# Substitutions in a minibinder against Vankyrin-b2.1

Target, Vankyrin-b2.1: MYKLVRTGEYETLRSRIPSWLFDSFNYFRKMGNSACKDLFDRDDRTGDTIFHELAKIGGLIVLNRIQERTPGPFVDLLRIKNHEGELCTHVVANYHNGLRAILLIDVLVLLGADLNGRNFCAGETVLHRSVHNGDAPLAKWLCEQPQINLNARNNNGLTAYQIANERNDGDLKEILRKAEENCEEPQGTSSDESDESDGSDESNEEW

Starting binder, 79 residues: MDELYNEAFQKVLKIADLLEQLSPENREKAEKMYDRMFADVYQKAMFGEGSKEEIAEEHSRKLDEFIALLEKVLAKENQ

The predicted pose of the binder on its target:
């Protein structure tokens, strides 16, 4: 690959290219070096699906076209973790922030992505990732989604709120605290036996 | 095909250089504009709508168009 640029010069030059642009270039280079792959092929080196690739390059328009043209859902493809153990939603949060990340994840969820899916290495949801990244707009949007599991714990036993607390990030703490309050108010059915205690946890069996 | 991709890589380096010179606001707009300008060639590549050579040539032309756009934006910023 890249016989004309395969040296320490390549690594230096690559480091100056925004990841979304470099990943776009590599997408077309890979396509040009192999037969056009169908939607279900995976990159042999990275384990990436097309949805991981679209997440990297921020291909929102193409994702919207898939959503509109193909009856879906793509649940089986969207459950695939790449070789780093990442779902495509994690990849969005790694490469994008704010409104861009929100729009990408929103379309992926419409296609069947699991907003509560955990990566392999840290056991973290995309909500954990948004808090680690300090992405308050993304964290707020995630908290507003009806399927979000605010109580998900990573491999260290920490919820997203507990991570925000450790970061001492006032905006994130307020976002997550407010989300917890709104989630609990209709919970006369919550199985959580806190001292408001007569409820049961709504959706206690959901993933 | 290798020569087309080496040429494309040089164009990507030029784009990166132009992006570094743009204001943060215009840099963000450039990323959004890229997605719009390249959506059709992405679709062709993803669904196999054309030969690999035709798609690579279209991608290269789109890179040229994007470079020209960024140069115009930068010139306007420098006025």
């Amino acid at each position: 690959m890249y016989k004309l640029v395969r040296t320490g010069e390549y690594e230096t030059l690559r480091s100056r290219i925004p990841s979304w642009l470099f990943d776009s270039f590599n997408y077309f280079r890979k396509m040009g070096n192999s037969a056009c792959k169908d939607l279900f092929d995976r990159d042999d080196r990275t384990g990436d699906t097309i949805f991981h690739e679209l997440a990297k390059i921020g291909g929102l328009i193409v994702l919207n076209r898939i959503q509109e043209r193909t009856p879906g859902p793509f649940v089986d493809l969207l459950r695939i973790k790449n070789h780093e153990g990442e779902l495509c939603t994690h990849v969005v949060a790694n490469y994008h922030n704010g409104l861009r990340a929100i729009l990408l994840i929103d379309v992926l969820v419409l296609l069947g992505a699991d907003l509560n899916g955990r990566n392999f290495c840290a056991g973290e949801t995309v909500l954990h990732r948004s808090v680690h990244n300090g992405d308050a707009p993304l964290a707020k949007w995630l908290c507003e989604q009806p399927q979000i599991n605010l109580n998900a714990r990573n491999n260290n036993g920490l919820t997203a709120y507990q991570i925000a607390n450790e970061r001492n990030d006032g905006d994130l703490k307020e976002i997550l605290r407010k989300a917890e309050e709104n989630c609990e108010e209709p919970q006369g059915t919550s199985s959580d036996e806190s001292d408001e205690s007569d409820g049961s946890d709504e959706s206690n069996e959901e993933w | 095909m290798d020569e087309l991709y080496n040429e494309a890589f040089q164009k990507v380096l030029k784009i990166a250089d132009l992006l570094e010179q743009l204001s943060p606001e215009n840099r963000e707009k450039a990323e959004k504009m890229y997605d719009r300008m390249f959506a059709d060639v992405y679709q062709k590549a993803m669904f196999g709508e054309g030969s690999k050579e035709e798609i690579a040539e279209e991608h290269s032309r789109k890179l040229d168009e994007f470079i020209a756009l960024l140069e115009k934006v930068l010139a306007k910023e420098n006025q």

The site was largely helical. In the starting model, binder helix 1 lay against target I17, L21 and F25, while helix 2 ran from target W20 past F28 to I61 and R65. Helix 3 reached target F28 and M31. All structures and effects on binding described here were computed, not measured.

## Polar positions and the helix 1 face

The first candidate, N6D/K32E, changed binder residues that grazed target Y2 (from helix 1) and R100 (from helix 2). Computed binding went up, and it became the running best. D6 had no stable contact and E32 only brushed R100. Added negative charge may have suited the nearby arginine, but the contacts did not explain the gain.

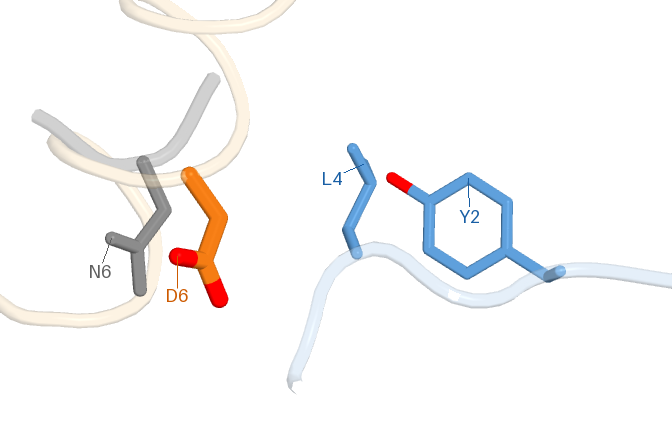
N6D near target Y2 and L4, with the old side chain gray, the new one orange and target residues blue. Here and below, any dashes link polar atoms that lie close in one sampled model; the text goes by what most predictions agree on, which may be fewer bonds.

A8Q enlarged a helix 1 residue resting on target F25. The substitution was predicted to be tolerated, without benefit, and was not kept. Q8 still touched F25, suggesting room for a longer side chain.

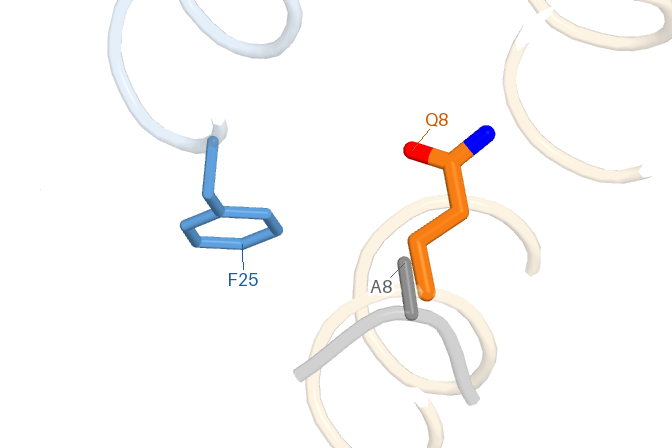
A8Q beside target F25.

E20D/D35S altered two acidic residues. Binder E20 formed a salt bridge with target R16, while D35 paired with target R100 and hydrogen-bonded to the backbone of L60 and I61. Predicted affinity was far lower, and the binder could not be placed reliably. Serine lacks the charge that probably anchored D35, although the shorter reach of D20 may also have mattered.

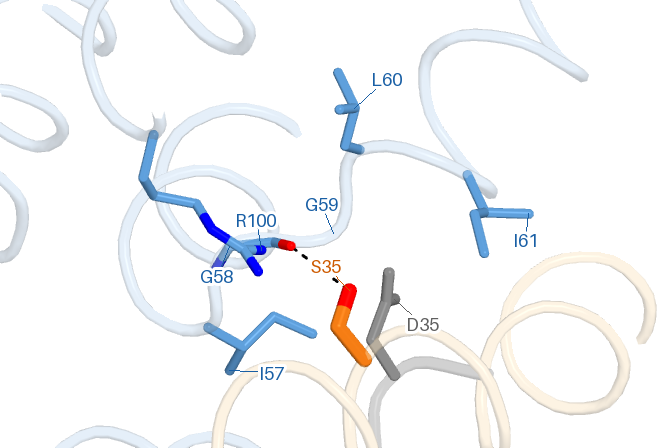
D35S with target I57, G58, G59, L60, I61 and R100.

In F9R/Y34L, binder F9 had lain against target Y10, I17 and F25, and binder Y34 against W20 and L21, with a hydrogen bond to S24. Computed binding fell sharply, leaving no trustworthy pose. A charge on a hydrophobic patch and the loss of the tyrosine's ring and hydroxyl were both plausible causes.

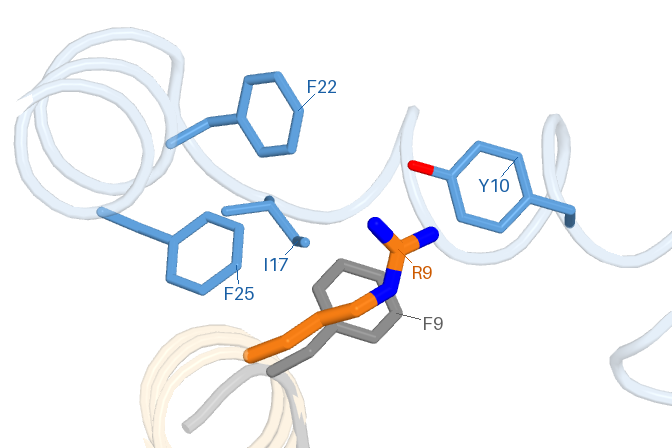
F9R, overlaid on the earlier pose, with target Y10, I17, F22 and F25.

## Helix 2 near target E53, and the aromatic contacts

M46K replaced a helix 2 methionine that touched target I50 and L54. It was predicted to be advantageous and was carried forward. K46 kept the I50 contact, formed a salt bridge with target E53, and met Y27 through packing and a backbone hydrogen bond. Lysine probably suited this spot because its carbon chain could cover nonpolar surface while its tip reached the acid. Binder Y42 also gained a hydrogen bond to E53, though it lost contact with target F28.

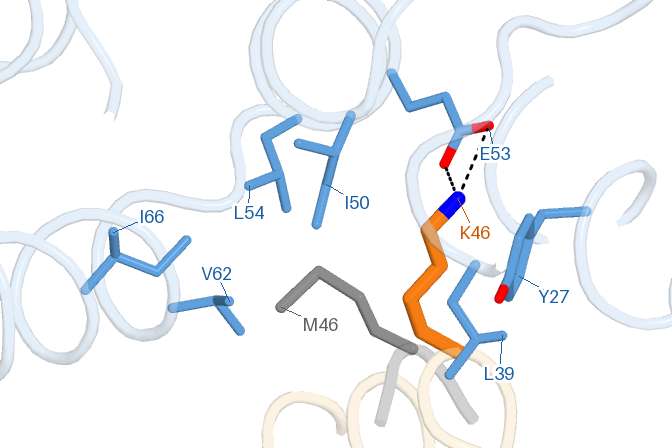
M46K among target Y27, L39, I50, E53, L54, V62 and I66.

F9L/Y42F reduced the side chain facing target Y10, I17 and F25 and removed the hydroxyl bonded to target E53. The pair was predicted to be severely damaging. L9 reached only F25, while F42 retained its hydrophobic neighbors but could not make the hydrogen bond. Either loss could have been responsible.

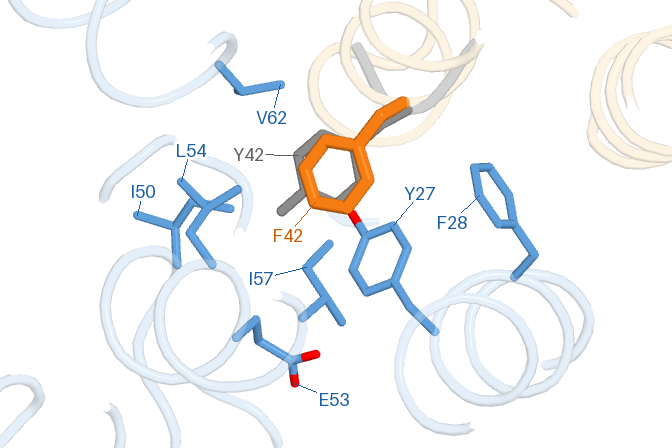
Y42F with target Y27, F28, I50, E53, L54, I57 and V62.

Y5F removed the hydroxyl from a helix 1 residue then touching target Y2. Predicted affinity was essentially unchanged, and the running best stood. F5 lay against target R29 instead, and binder E3 lost its polar links to target Y10 and R29. The hydroxyl appeared dispensable.

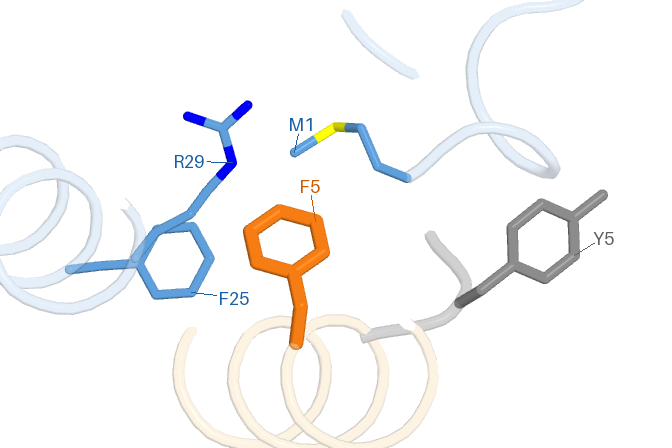
Y5F with target M1, F25 and R29, the old binder overlaid on the new pose.

A8I/F9V changed adjacent binder residues, both contacting target F25, with F9 also spanning Y10 and I17. Computed binding went down steeply, and the binder's position became uncertain. Valine was probably too short to replace the ring, and two β-branched residues may also have weakened the helix.

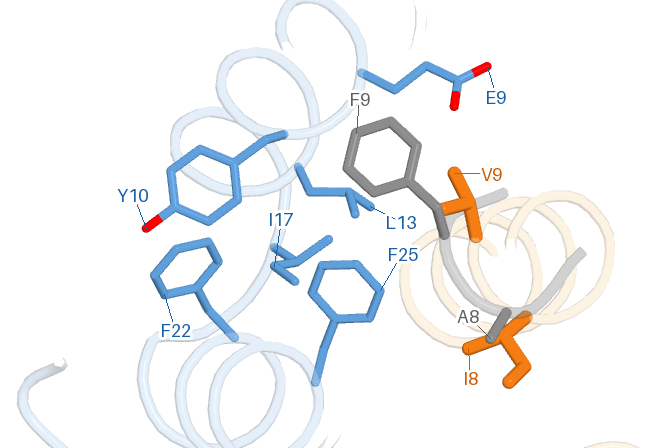
A8I/F9V with target E9, Y10, L13, I17, F22 and F25.

## The N-terminus and the end of helix 2

E3D/R36V shortened binder E3, which hydrogen-bonded to target Y10 and paired with R29, and replaced binder R36, which leaned on target I61. Predicted affinity was lower. D3 made no lasting contact, whereas V36 still touched I61. Lost reach was one possible cause, but the E3 bonds had also vanished in Y5F at no net cost, so R36V could not be excluded.

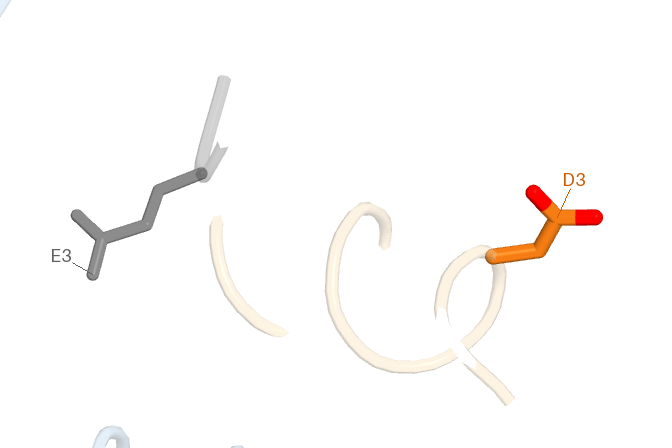
E3D, the old binder overlaid on the new pose, with no target residue close enough to be drawn.

M1A/A45E combined a change at the binder's free N-terminus with one at A45, which nestled against target Y27, F28 and M31. A large drop in computed binding followed, with no reliable placement. Since M1 had no stable contact, the likelier cause was a carboxylate pressed into that hydrophobic patch.

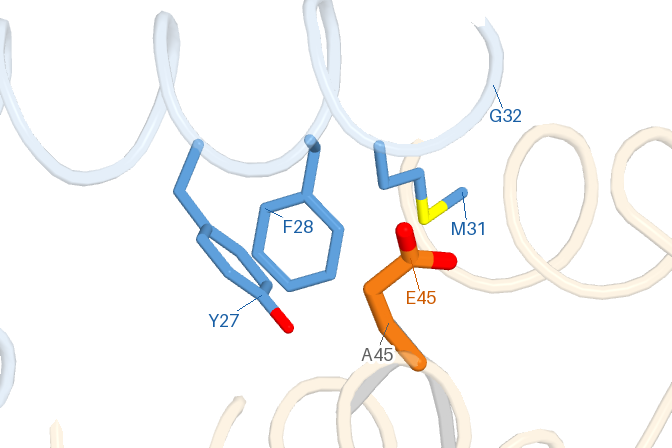
A45E, overlaid on the earlier pose, with target Y27, F28, M31 and G32.

L4R/A8L altered helix 1 where binder L4 touched target R6 and Y10 and binder A8 touched target F25. Computed binding stayed about level, and neither substitution was retained. R4 made no persistent contact, while L8 stayed on F25. As with glutamine, extra bulk at position 8 seemed to be accommodated.

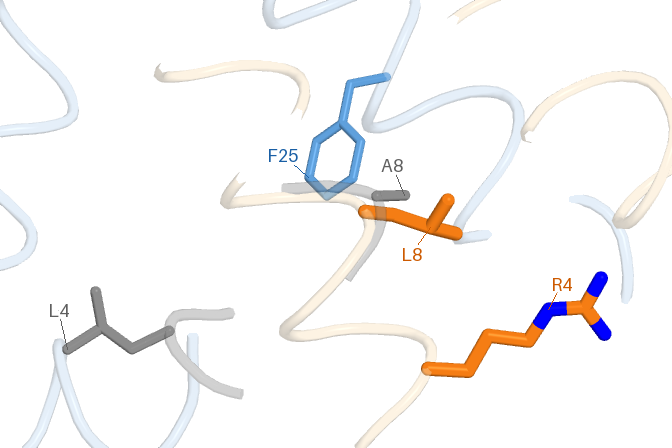
L4R/A8L with target F25, the old binder overlaid on the new pose.

A45M/G48K enlarged the binder residue facing target Y27, F28 and M31, along with a loop glycine that had no regular partner. Predicted affinity was higher, making this candidate the running best. M45 met the same three residues, and K48 reached target C36. Methionine may have filled the patch better than alanine without the charge of glutamate, but the two substitutions were not tested separately.

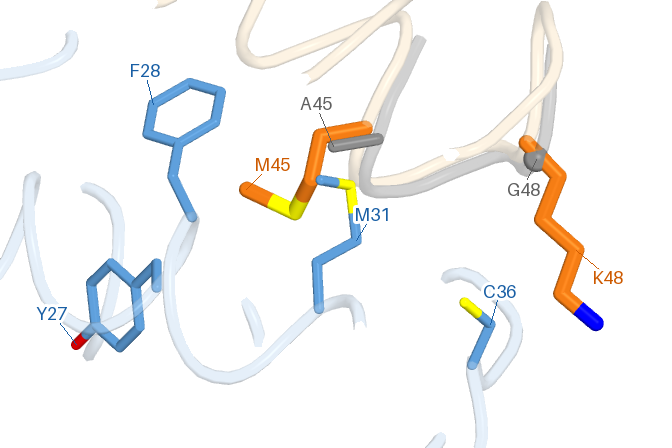
A45M/G48K with target Y27, F28, M31 and C36.

## Helix 2 side chains and the hydrophobic patches

Q43I replaced a helix 2 glutamine hydrogen-bonded to target R65. This single substitution was predicted to be highly damaging. I43 touched target V62, R65 and R69 but could not form that bond, and binder E31 lost its hydrogen bond to target H96. Nonpolar contact apparently did not compensate for a polar partner to the arginine.

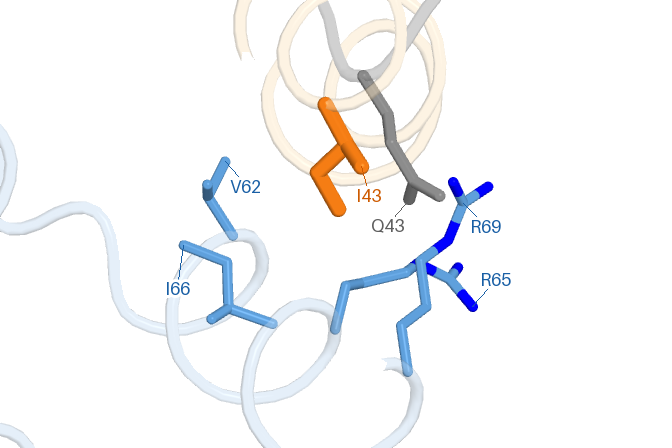
Q43I with target V62, R65, I66 and R69.

Y34H/A56P changed the binder tyrosine contacting target W20, L21 and S24, and a helix 3 alanine that skimmed target M31. Computed binding was much weaker, and no dependable pose emerged. Histidine, like leucine earlier, may have failed to reproduce the tyrosine's packing and reach, but proline could equally have disrupted helix 3.

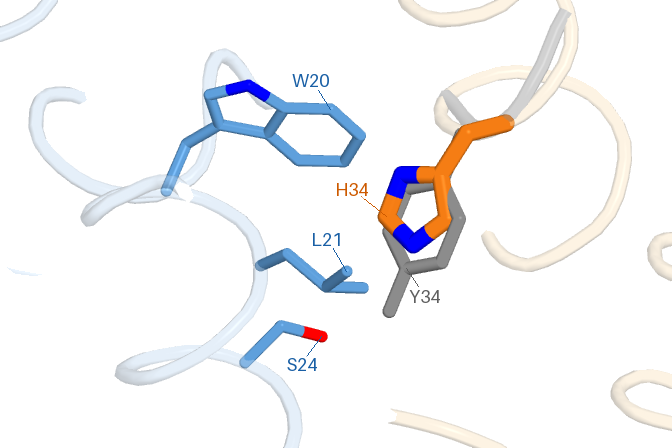
Y34H, overlaid on the earlier pose, with target W20, L21 and S24.

F9M/F47D removed two binder rings, one against target Y10, I17 and F25 and the other against target L39. Predicted affinity fell far below that of the running best, and the complex could not be modelled with confidence. Methionine lacks the broad, flat face of F9, and aspartate is a poor partner for leucine, so both may have contributed.

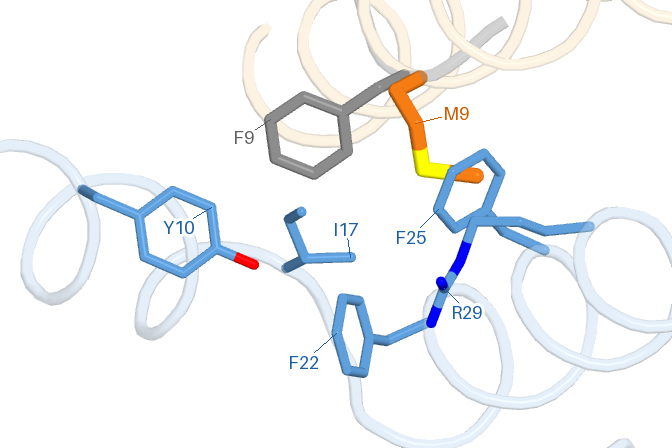
F9M, overlaid on the earlier pose, with target Y10, I17, F22, F25 and R29.

## The resulting interface

The best design carried N6D/K32E/A45M/M46K/G48K. Its predicted affinity was far higher than that of the starting binder, and its interface was modelled with confidence.

Final binder: MDELYDEAFQKVLKIADLLEQLSPENREKAEEMYDRMFADVYQKMKFKEGSKEEIAEEHSRKLDEFIALLEKVLAKENQ

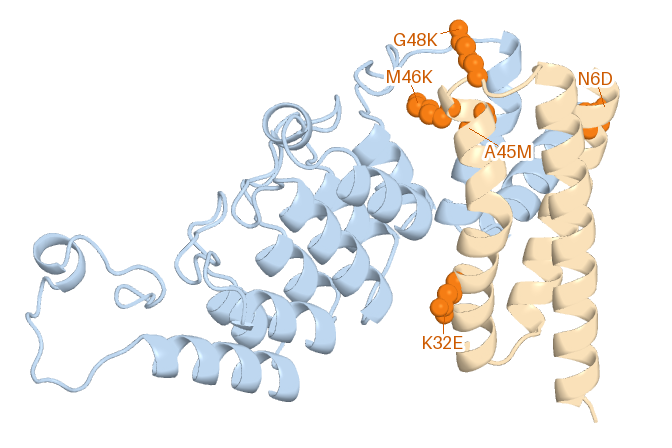
The final complex, with the target pale blue, the binder pale orange and side chains that differ from the start shown as orange spheres.

The predictions favored hydrophobic coverage bordered by matched polar groups. The clearest evidence, from single substitutions, supported lysine at binder position 46 beside target E53, and glutamine over isoleucine at position 43 beside target R65.

Paired substitutions gave less certain support to the other binder positions. They favored F9 on target Y10, I17 and F25, Y34 on W20, L21 and S24, and Y42 within reach of E53. They also favored acidic E20 and D35 opposite target R16 and R100, nonpolar M45 and F47 against the Y27/F28/M31 patch and L39, and K48 by C36. Positions 5 and 8 allowed some variation.

Changes to avoid, on these predictions, were replacing the ring at position 9 or 34, placing acids at 45 or 47, stripping the polar groups from 35, 42 or 43, and putting proline into helix 3.